Client: The target is a hydrogenase maturation protease from Pseudomonadota.

Target sequence: MDTAIICVGNALIPGDDLGHRVYEFLAGQAIPGGVVVIDGGLKGIDLLPLVEGRKRVVFVDAVAGFGPPGEVVILDRETAASGAGPYDHGAGLPYLLRLLPFVCETPVPECLVVGAEGPAHPSVVRATATASLEVAIHGCS

Starting minibinder: QRRAALVMAVQAEVEARRGLPEEVLEDFARRELRRRLAGDPAAERILALFLESLRETVRRRRQ

A model of the two together, with the target as the first chain:
Amino acid sequence: MDTAIICVGNALIPGDDLGHRVYEFLAGQAIPGGVVVIDGGLKGIDLLPLVEGRKRVVFVDAVAGFGPPGEVVILDRETAASGAGPYDHGAGLPYLLRLLPFVCETPVPECLVVGAEGPAHPSVVRATATASLEVAIHGCS
Amino acid sequence: QRRAALVMAVQAEVEARRGLPEEVLEDFARRELRRRLAGDPAAERILALFLESLRETVRRRRQ
């Protein structure tokens, strides 16, 4: 699979369970060929074997400080890696993104983060999942 | 994947030693990453990122 959607976060913590809820939503959907959906949980740097060698990786994560609660945002690798939000949401995603250029033996995949701040209401989960699939297929162009 | 495997291995060894003082963990990581990445032009950049992440993790556990 050239493209992965990797959902991350702590399923047991309100405000950090968006990635897990999106994973559950996508598990019930028909997924386009060439795209794999992965429950990344709290793996952090252990995600490296799932990232290296791909053309595109879309991370799904709860984010903070990028828009009103419930608004879906799409972040490029540079923005997500800067840690511009108030928190690293438990998965070590900014560290992973900063490390990739130095540890990948293949070209670094195009990496994007799709997420939202606040409670993972069903409408937010659906919107985030939809955006994640669109970005996985088309990139952020 | 050799660099990724080495970083993941050192991360696991640091995590297994959680509870030791931060300075001890930093010294351990510094020695192990430098040894395992000896001669690698990316070694010092990888180490700097690793230590930054380690310090952030320790800071959060104290809060």

Consultant: All structures and binding effects discussed here are computed predictions, not measurements.

Client: What does R2I do to the binder?

Consultant: It is predicted to diminish binding sharply. Binder R2, in helix 1, makes a backbone hydrogen bond to target E105, and with isoleucine the binder has no reliable placement. A backbone contact alone doesn't explain such sensitivity to the side chain. The starting design remains the parent, the best so far, on which each new design is built.

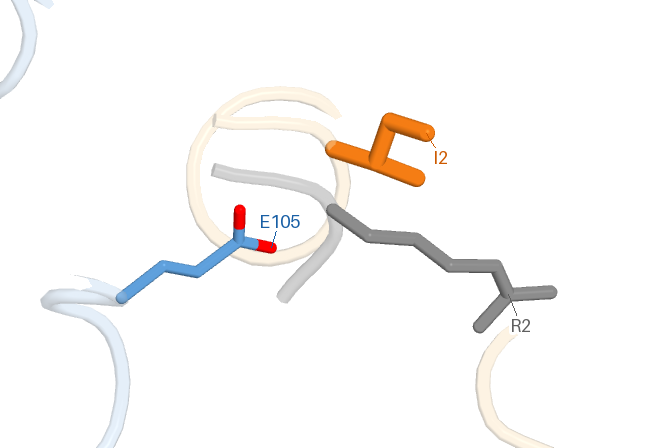
R2I beside target E105, with the old side chain in gray, the new one in orange and the target in blue. Throughout, dashed lines are the polar contacts of just the one model drawn; the discussion ignores those that don't recur across predictions.

Client: What about L49A, in helix 3?

Consultant: That is a large predicted loss. Binder L49 lies against target Y95, R98, L99 and F102, whereas the alanine design finds no convincing pose. A methyl group is probably too small to cover this mostly hydrophobic patch.

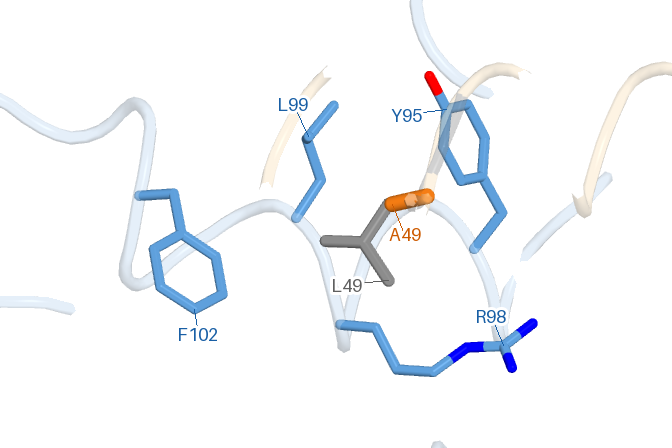
L49A laid onto the parent's pose, with target Y95, R98, L99 and F102.

Client: And I46S, a turn earlier?

Consultant: It is predicted to destabilize the complex severely. Binder I46 nestles against target L99, F102 and V103; with serine, the binder's position becomes uncertain. A small polar group is presumably a poor partner for these nonpolar side chains.

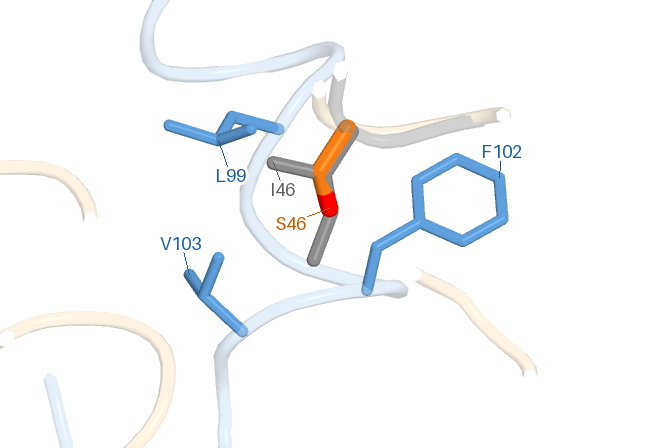
I46S laid onto the parent's pose, with target L99, F102 and V103.

Client: How does R45P fare?

Consultant: It is predicted to boost binding greatly, and this design becomes the parent. Both arginine and proline touch target F102 from helix 3, so the differences lie elsewhere. Binder Q1 gains a backbone hydrogen bond to target E52, binder R3 gains packing and a backbone hydrogen bond with target E105, and binder E56 no longer sits near the like-charged target D88. Proline restricts the backbone and may subtly adjust how the binder sits.

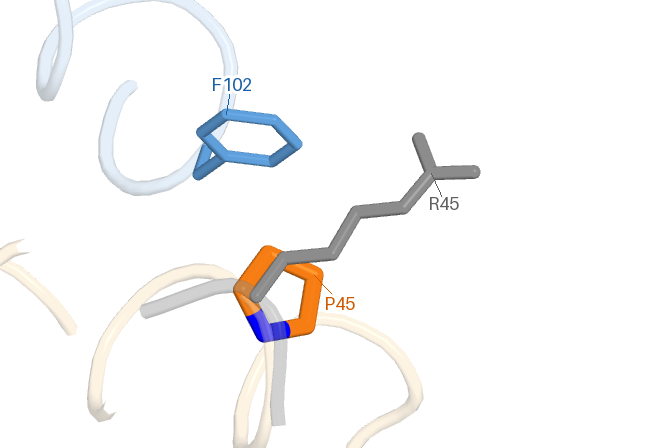
R45P next to target F102.

Client: What happens with V7F, in helix 1?

Consultant: The mutation is predicted to be damaging. Binder V7 only grazes target I45, Y95, L99 and V103, while phenylalanine makes fuller contact with I45, Y95 and L99. However, binder M8 and Q11 lose target I45, and binder I46 loses target L99. The ring seems to win its place by crowding out its neighbours.

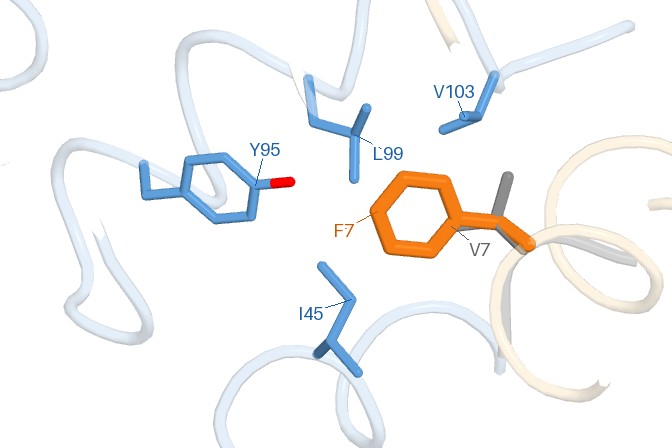
V7F among target I45, Y95, L99 and V103.

Client: And Q1S, at the N-terminus?

Consultant: It is predicted to be tolerated, with little net change, so the parent keeps Q1. Serine retains the backbone hydrogen bond to target E52, adds hydrogen bonds to E52 and the target V103 backbone, and touches target E105. Meanwhile, the backbone bonds from binder positions 1, 2 and 3 to E105 disappear. The gains and losses appear to cancel.

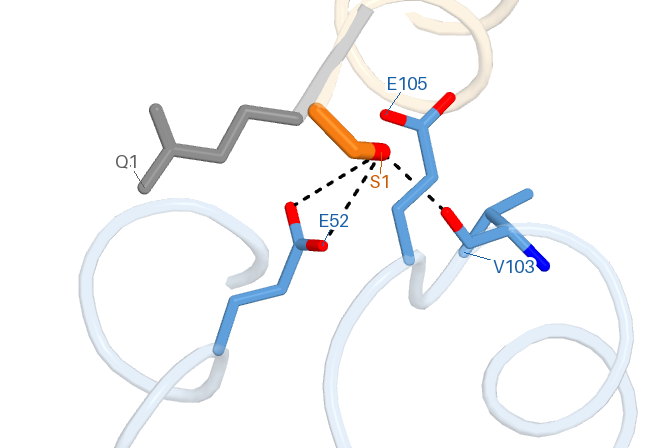
Q1S with target E52, V103 and E105.

Client: What is the effect of Q11L?

Consultant: A large loss is predicted. Binder Q11, in helix 1, rests on target I45. Leucine touches both I45 and target D46, but the pose shifts. Although binder R60 gains a salt bridge to target D16, N-terminal backbone bonds to target E52 and E105 break. A purely nonpolar side chain may fit badly beside the acidic D46.

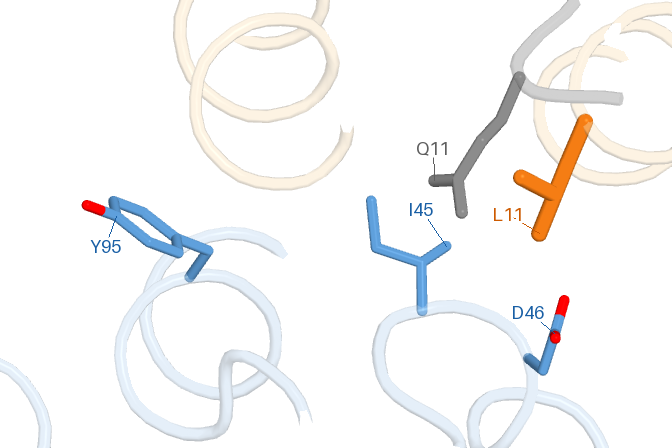
Q11L near target I45, D46 and Y95.

Client: How about M8F?

Consultant: It is predicted to be severely damaging. From helix 1, binder M8 spans target I45, D46, L48 and P49. Phenylalanine keeps only I45 and D46, and the N-terminal backbone bonds to target E52 and E105 again suffer. Flexible methionine probably follows this surface in a way a rigid ring cannot.

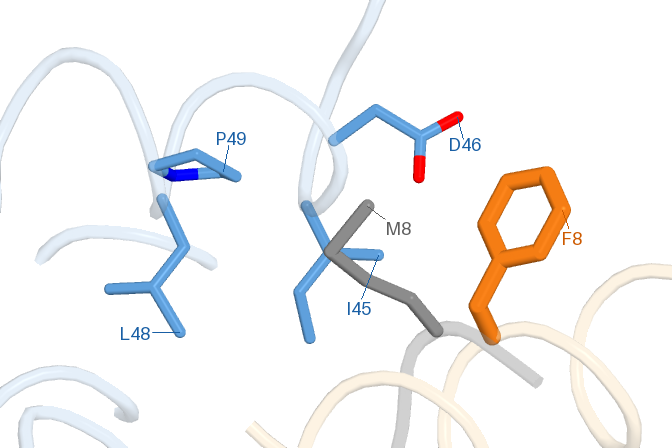
M8F with target I45, D46, L48 and P49.

Client: What does Q11R give?

Consultant: It is predicted to diminish binding. Arginine keeps glutamine's contact with target I45 and adds a salt bridge to target D46. Yet binder M8 loses its contact with I45, which binder F50 and S53 now touch. The charge pairing apparently fails to pay for this rearrangement.

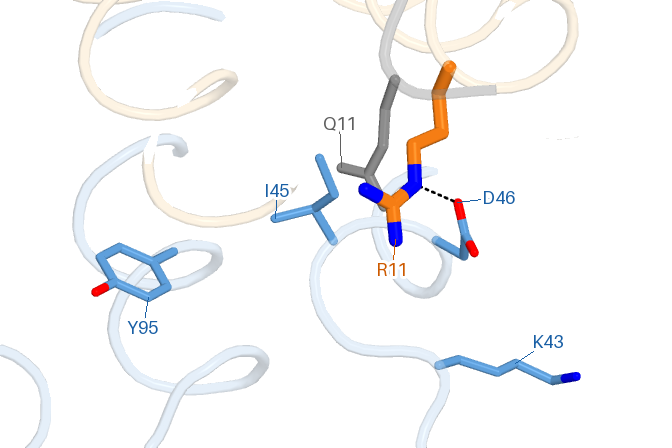
Q11R near target K43, I45, D46 and Y95.

Client: And R3L?

Consultant: That mutation is predicted to destabilize the complex. Binder R3, in helix 1, hydrogen-bonds to the backbone of target F102, lies along target V103 and E105, and makes a backbone bond to E105. Leucine retains only the V103 contact. Its side chain cannot donate a hydrogen bond, which likely matters where this target helix ends.

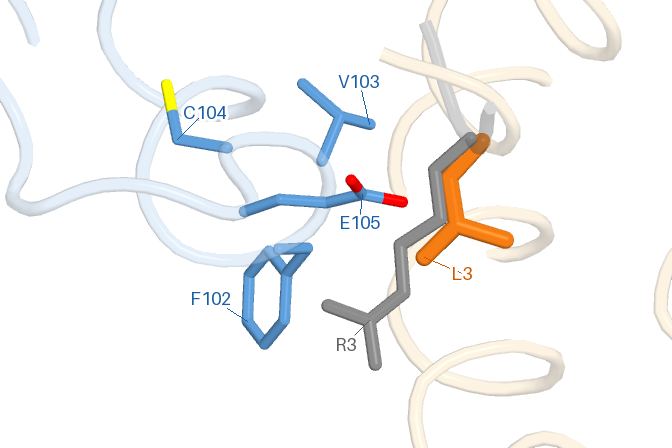
R3L beside target F102, V103, C104 and E105.

Client: How does M8E fare?

Consultant: It is a predicted loss, and is not kept. Of methionine's contacts with target I45, D46, L48 and P49, glutamate keeps only the packing with I45, and it brings a negative charge close to D46. The pose shifts, with binder Q11 and E15 reaching target Y87 while binder Q1 and R3 lose backbone bonds. Repulsion and reduced packing probably both contribute.

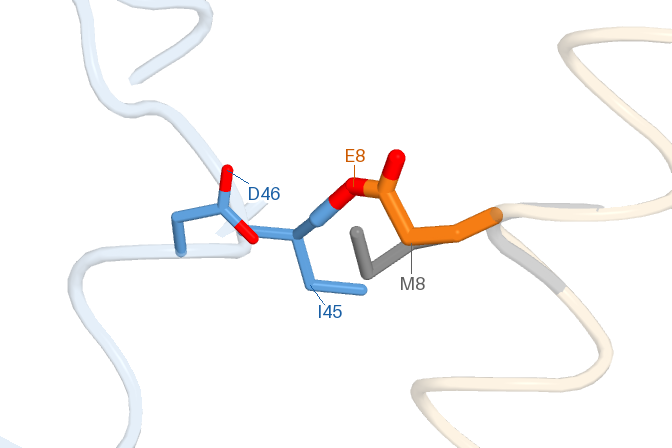
M8E with target I45 and D46, the old binder laid onto the new pose.

Client: What comes of Q1G?

Consultant: It is predicted to be advantageous, and it joins R45P in the parent. Glycine keeps the backbone hydrogen bond to target E52, while giving up glutamine's packing there and its backbone bond to target E105. With nothing gained, the contacts don't explain the result, though a more flexible terminus might settle more easily.

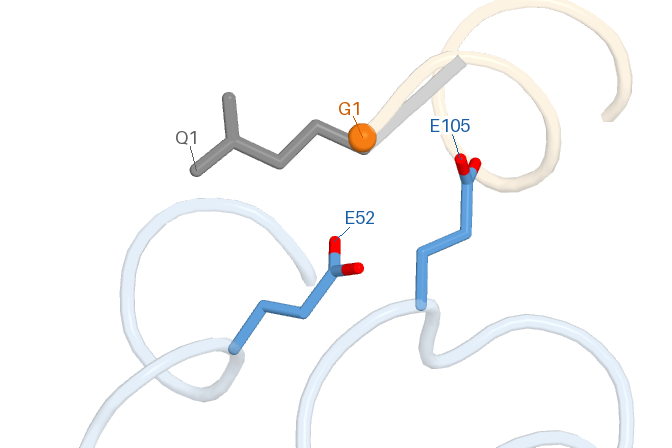
Q1G near target E52 and E105.

Client: What about G1H?

Consultant: Histidine is predicted to diminish binding. It touches target E52 and hydrogen-bonds to it, but glycine's backbone bond to that residue is gone. The backbone interaction may be the more useful one. The parent keeps G1.

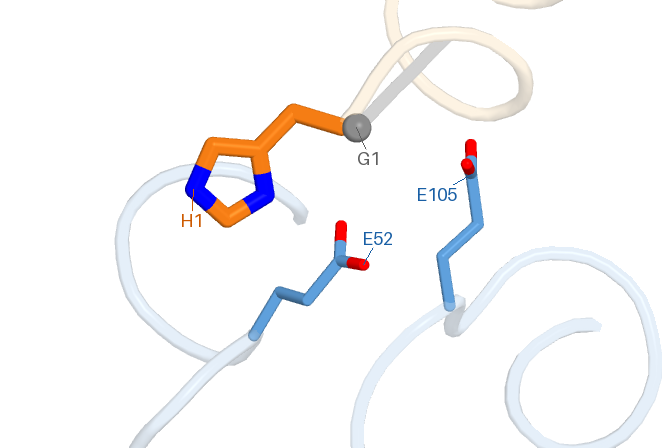
G1H near target E52 and E105.

Client: How does Q11H/S53N do?

Consultant: The pair is predicted to stabilize the complex, and both mutations enter the parent. Binder H11 keeps the contact with target I45 and adds packing and a hydrogen bond with target Y95. In helix 3, binder N53 touches Y95 as serine does. Binder M8 also picks up contact with target L48, while binder A42 loses target F102 and binder L49 loses Y95. The histidine's new bond is a plausible cause, but neither mutation appears alone, so the credit cannot be divided.

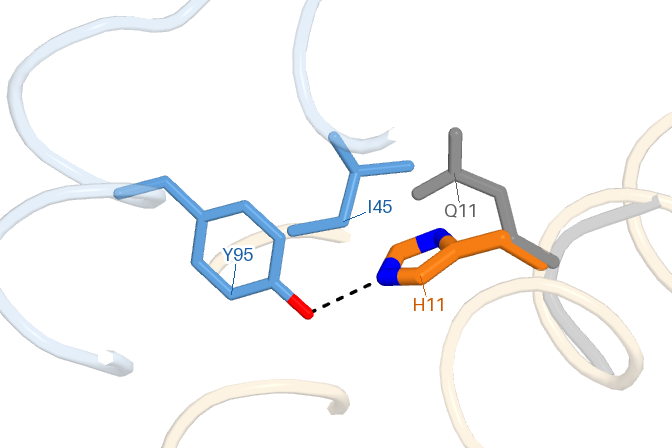
Q11H with target I45 and Y95.

Client: What does R18A change?

Consultant: Predicted binding is essentially unchanged. This binder loop position has no persistent contact with the target as either arginine or alanine, which fits the neutral result. The parent keeps R18.

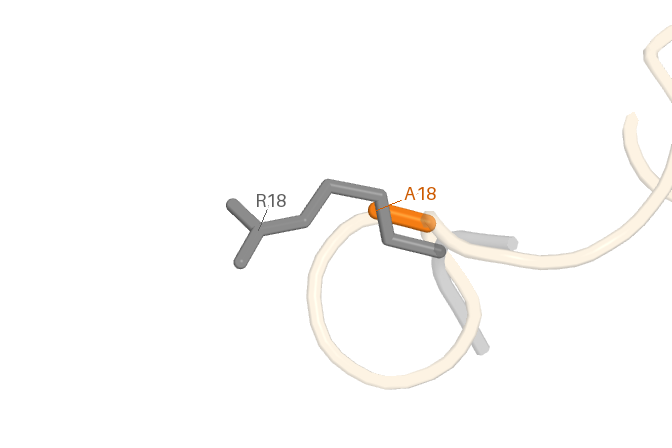
R18A, with no target residue close enough to be drawn.

Client: And R3K?

Consultant: It is predicted to be tolerated, without a clear gain, and is not carried forward. Lysine reproduces arginine's bond to the target F102 backbone and its contacts with target V103 and E105. New contacts elsewhere, including a salt bridge from binder E52 to target R98, bring no evident benefit. A long, positive hydrogen-bond donor seems to be what suits this position.

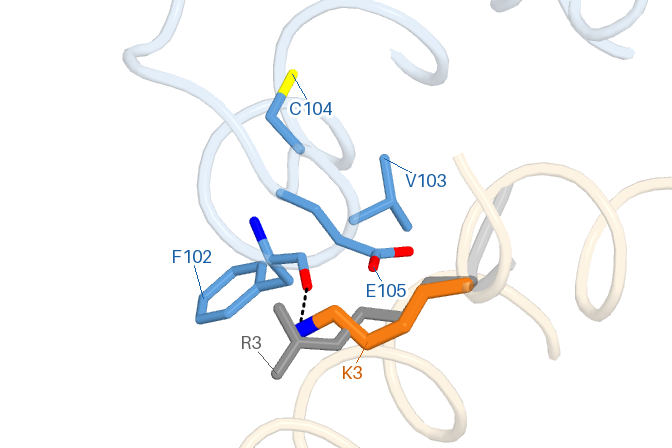
R3K beside target F102, V103, C104 and E105.

Client: How about R2K?

Consultant: The prediction is neutral, and R2 stays. Lysine preserves the backbone hydrogen bond to target E105, and binder A42 regains target F102. Taken with R2I, this suggests a preference for a flexible, positive side chain over a branched, nonpolar one.

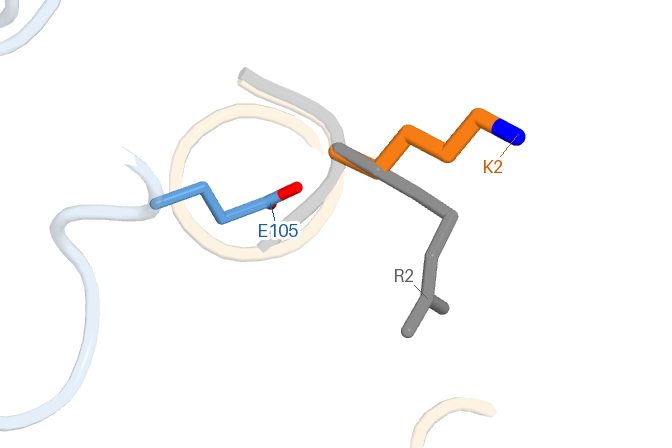
R2K beside target E105.

Client: What happens with L49F?

Consultant: It is predicted to destabilize the complex greatly. In this parent, binder L49 meets target R98, L99 and F102. Phenylalanine loses L99, and a new salt bridge from binder E52 to target R98 doesn't compensate. Since alanine also fares badly, the site appears to depend on leucine's size and shape.

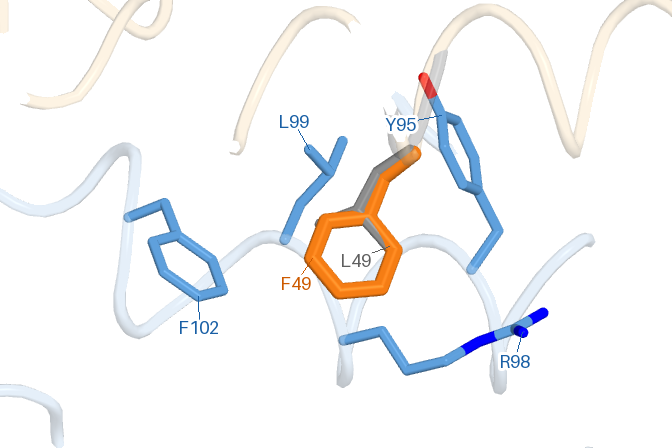
L49F with target Y95, R98, L99 and F102.

Client: Which design is best overall?

Consultant: Q1G/Q11H/R45P/S53N, which has a confidently modelled interface and a large predicted gain over the start.

Its sequence: GRRAALVMAVHAEVEARRGLPEEVLEDFARRELRRRLAGDPAAEPILALFLENLRETVRRRRQ

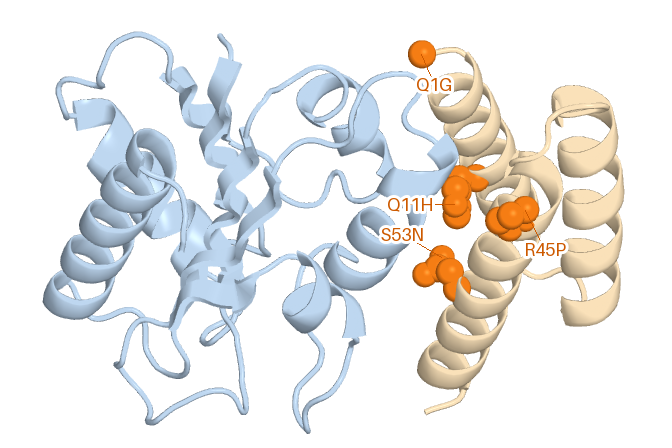
The whole final complex, with the target in pale blue, the binder in pale orange and the side chains that differ from the start as orange spheres.

Client: What does this target want from a binder?

Consultant: The predictions favor closely fitted hydrophobic side chains on two neighbouring surfaces. Binder M8 covers target I45, D46, L48 and P49, helped by binder A4 at L48. Binder I46 and L49 together cover target R98, L99, F102 and V103, with proline preferred to arginine at binder position 45. Around target Y95, binder H11 and N53 are favored as a pair. At the N-terminus, the predictions favor glycine followed by arginine or lysine at positions 2 and 3, with backbone hydrogen bonds to target E52 and E105.

They disfavor phenylalanine at binder positions 7, 8 and 49, small replacements at 46 and 49, a negative charge at 8, branched nonpolar residues at 2 and 3, histidine at 1, and leucine or arginine at 11. An added contact, even a salt bridge, often brings no predicted gain when it displaces existing ones.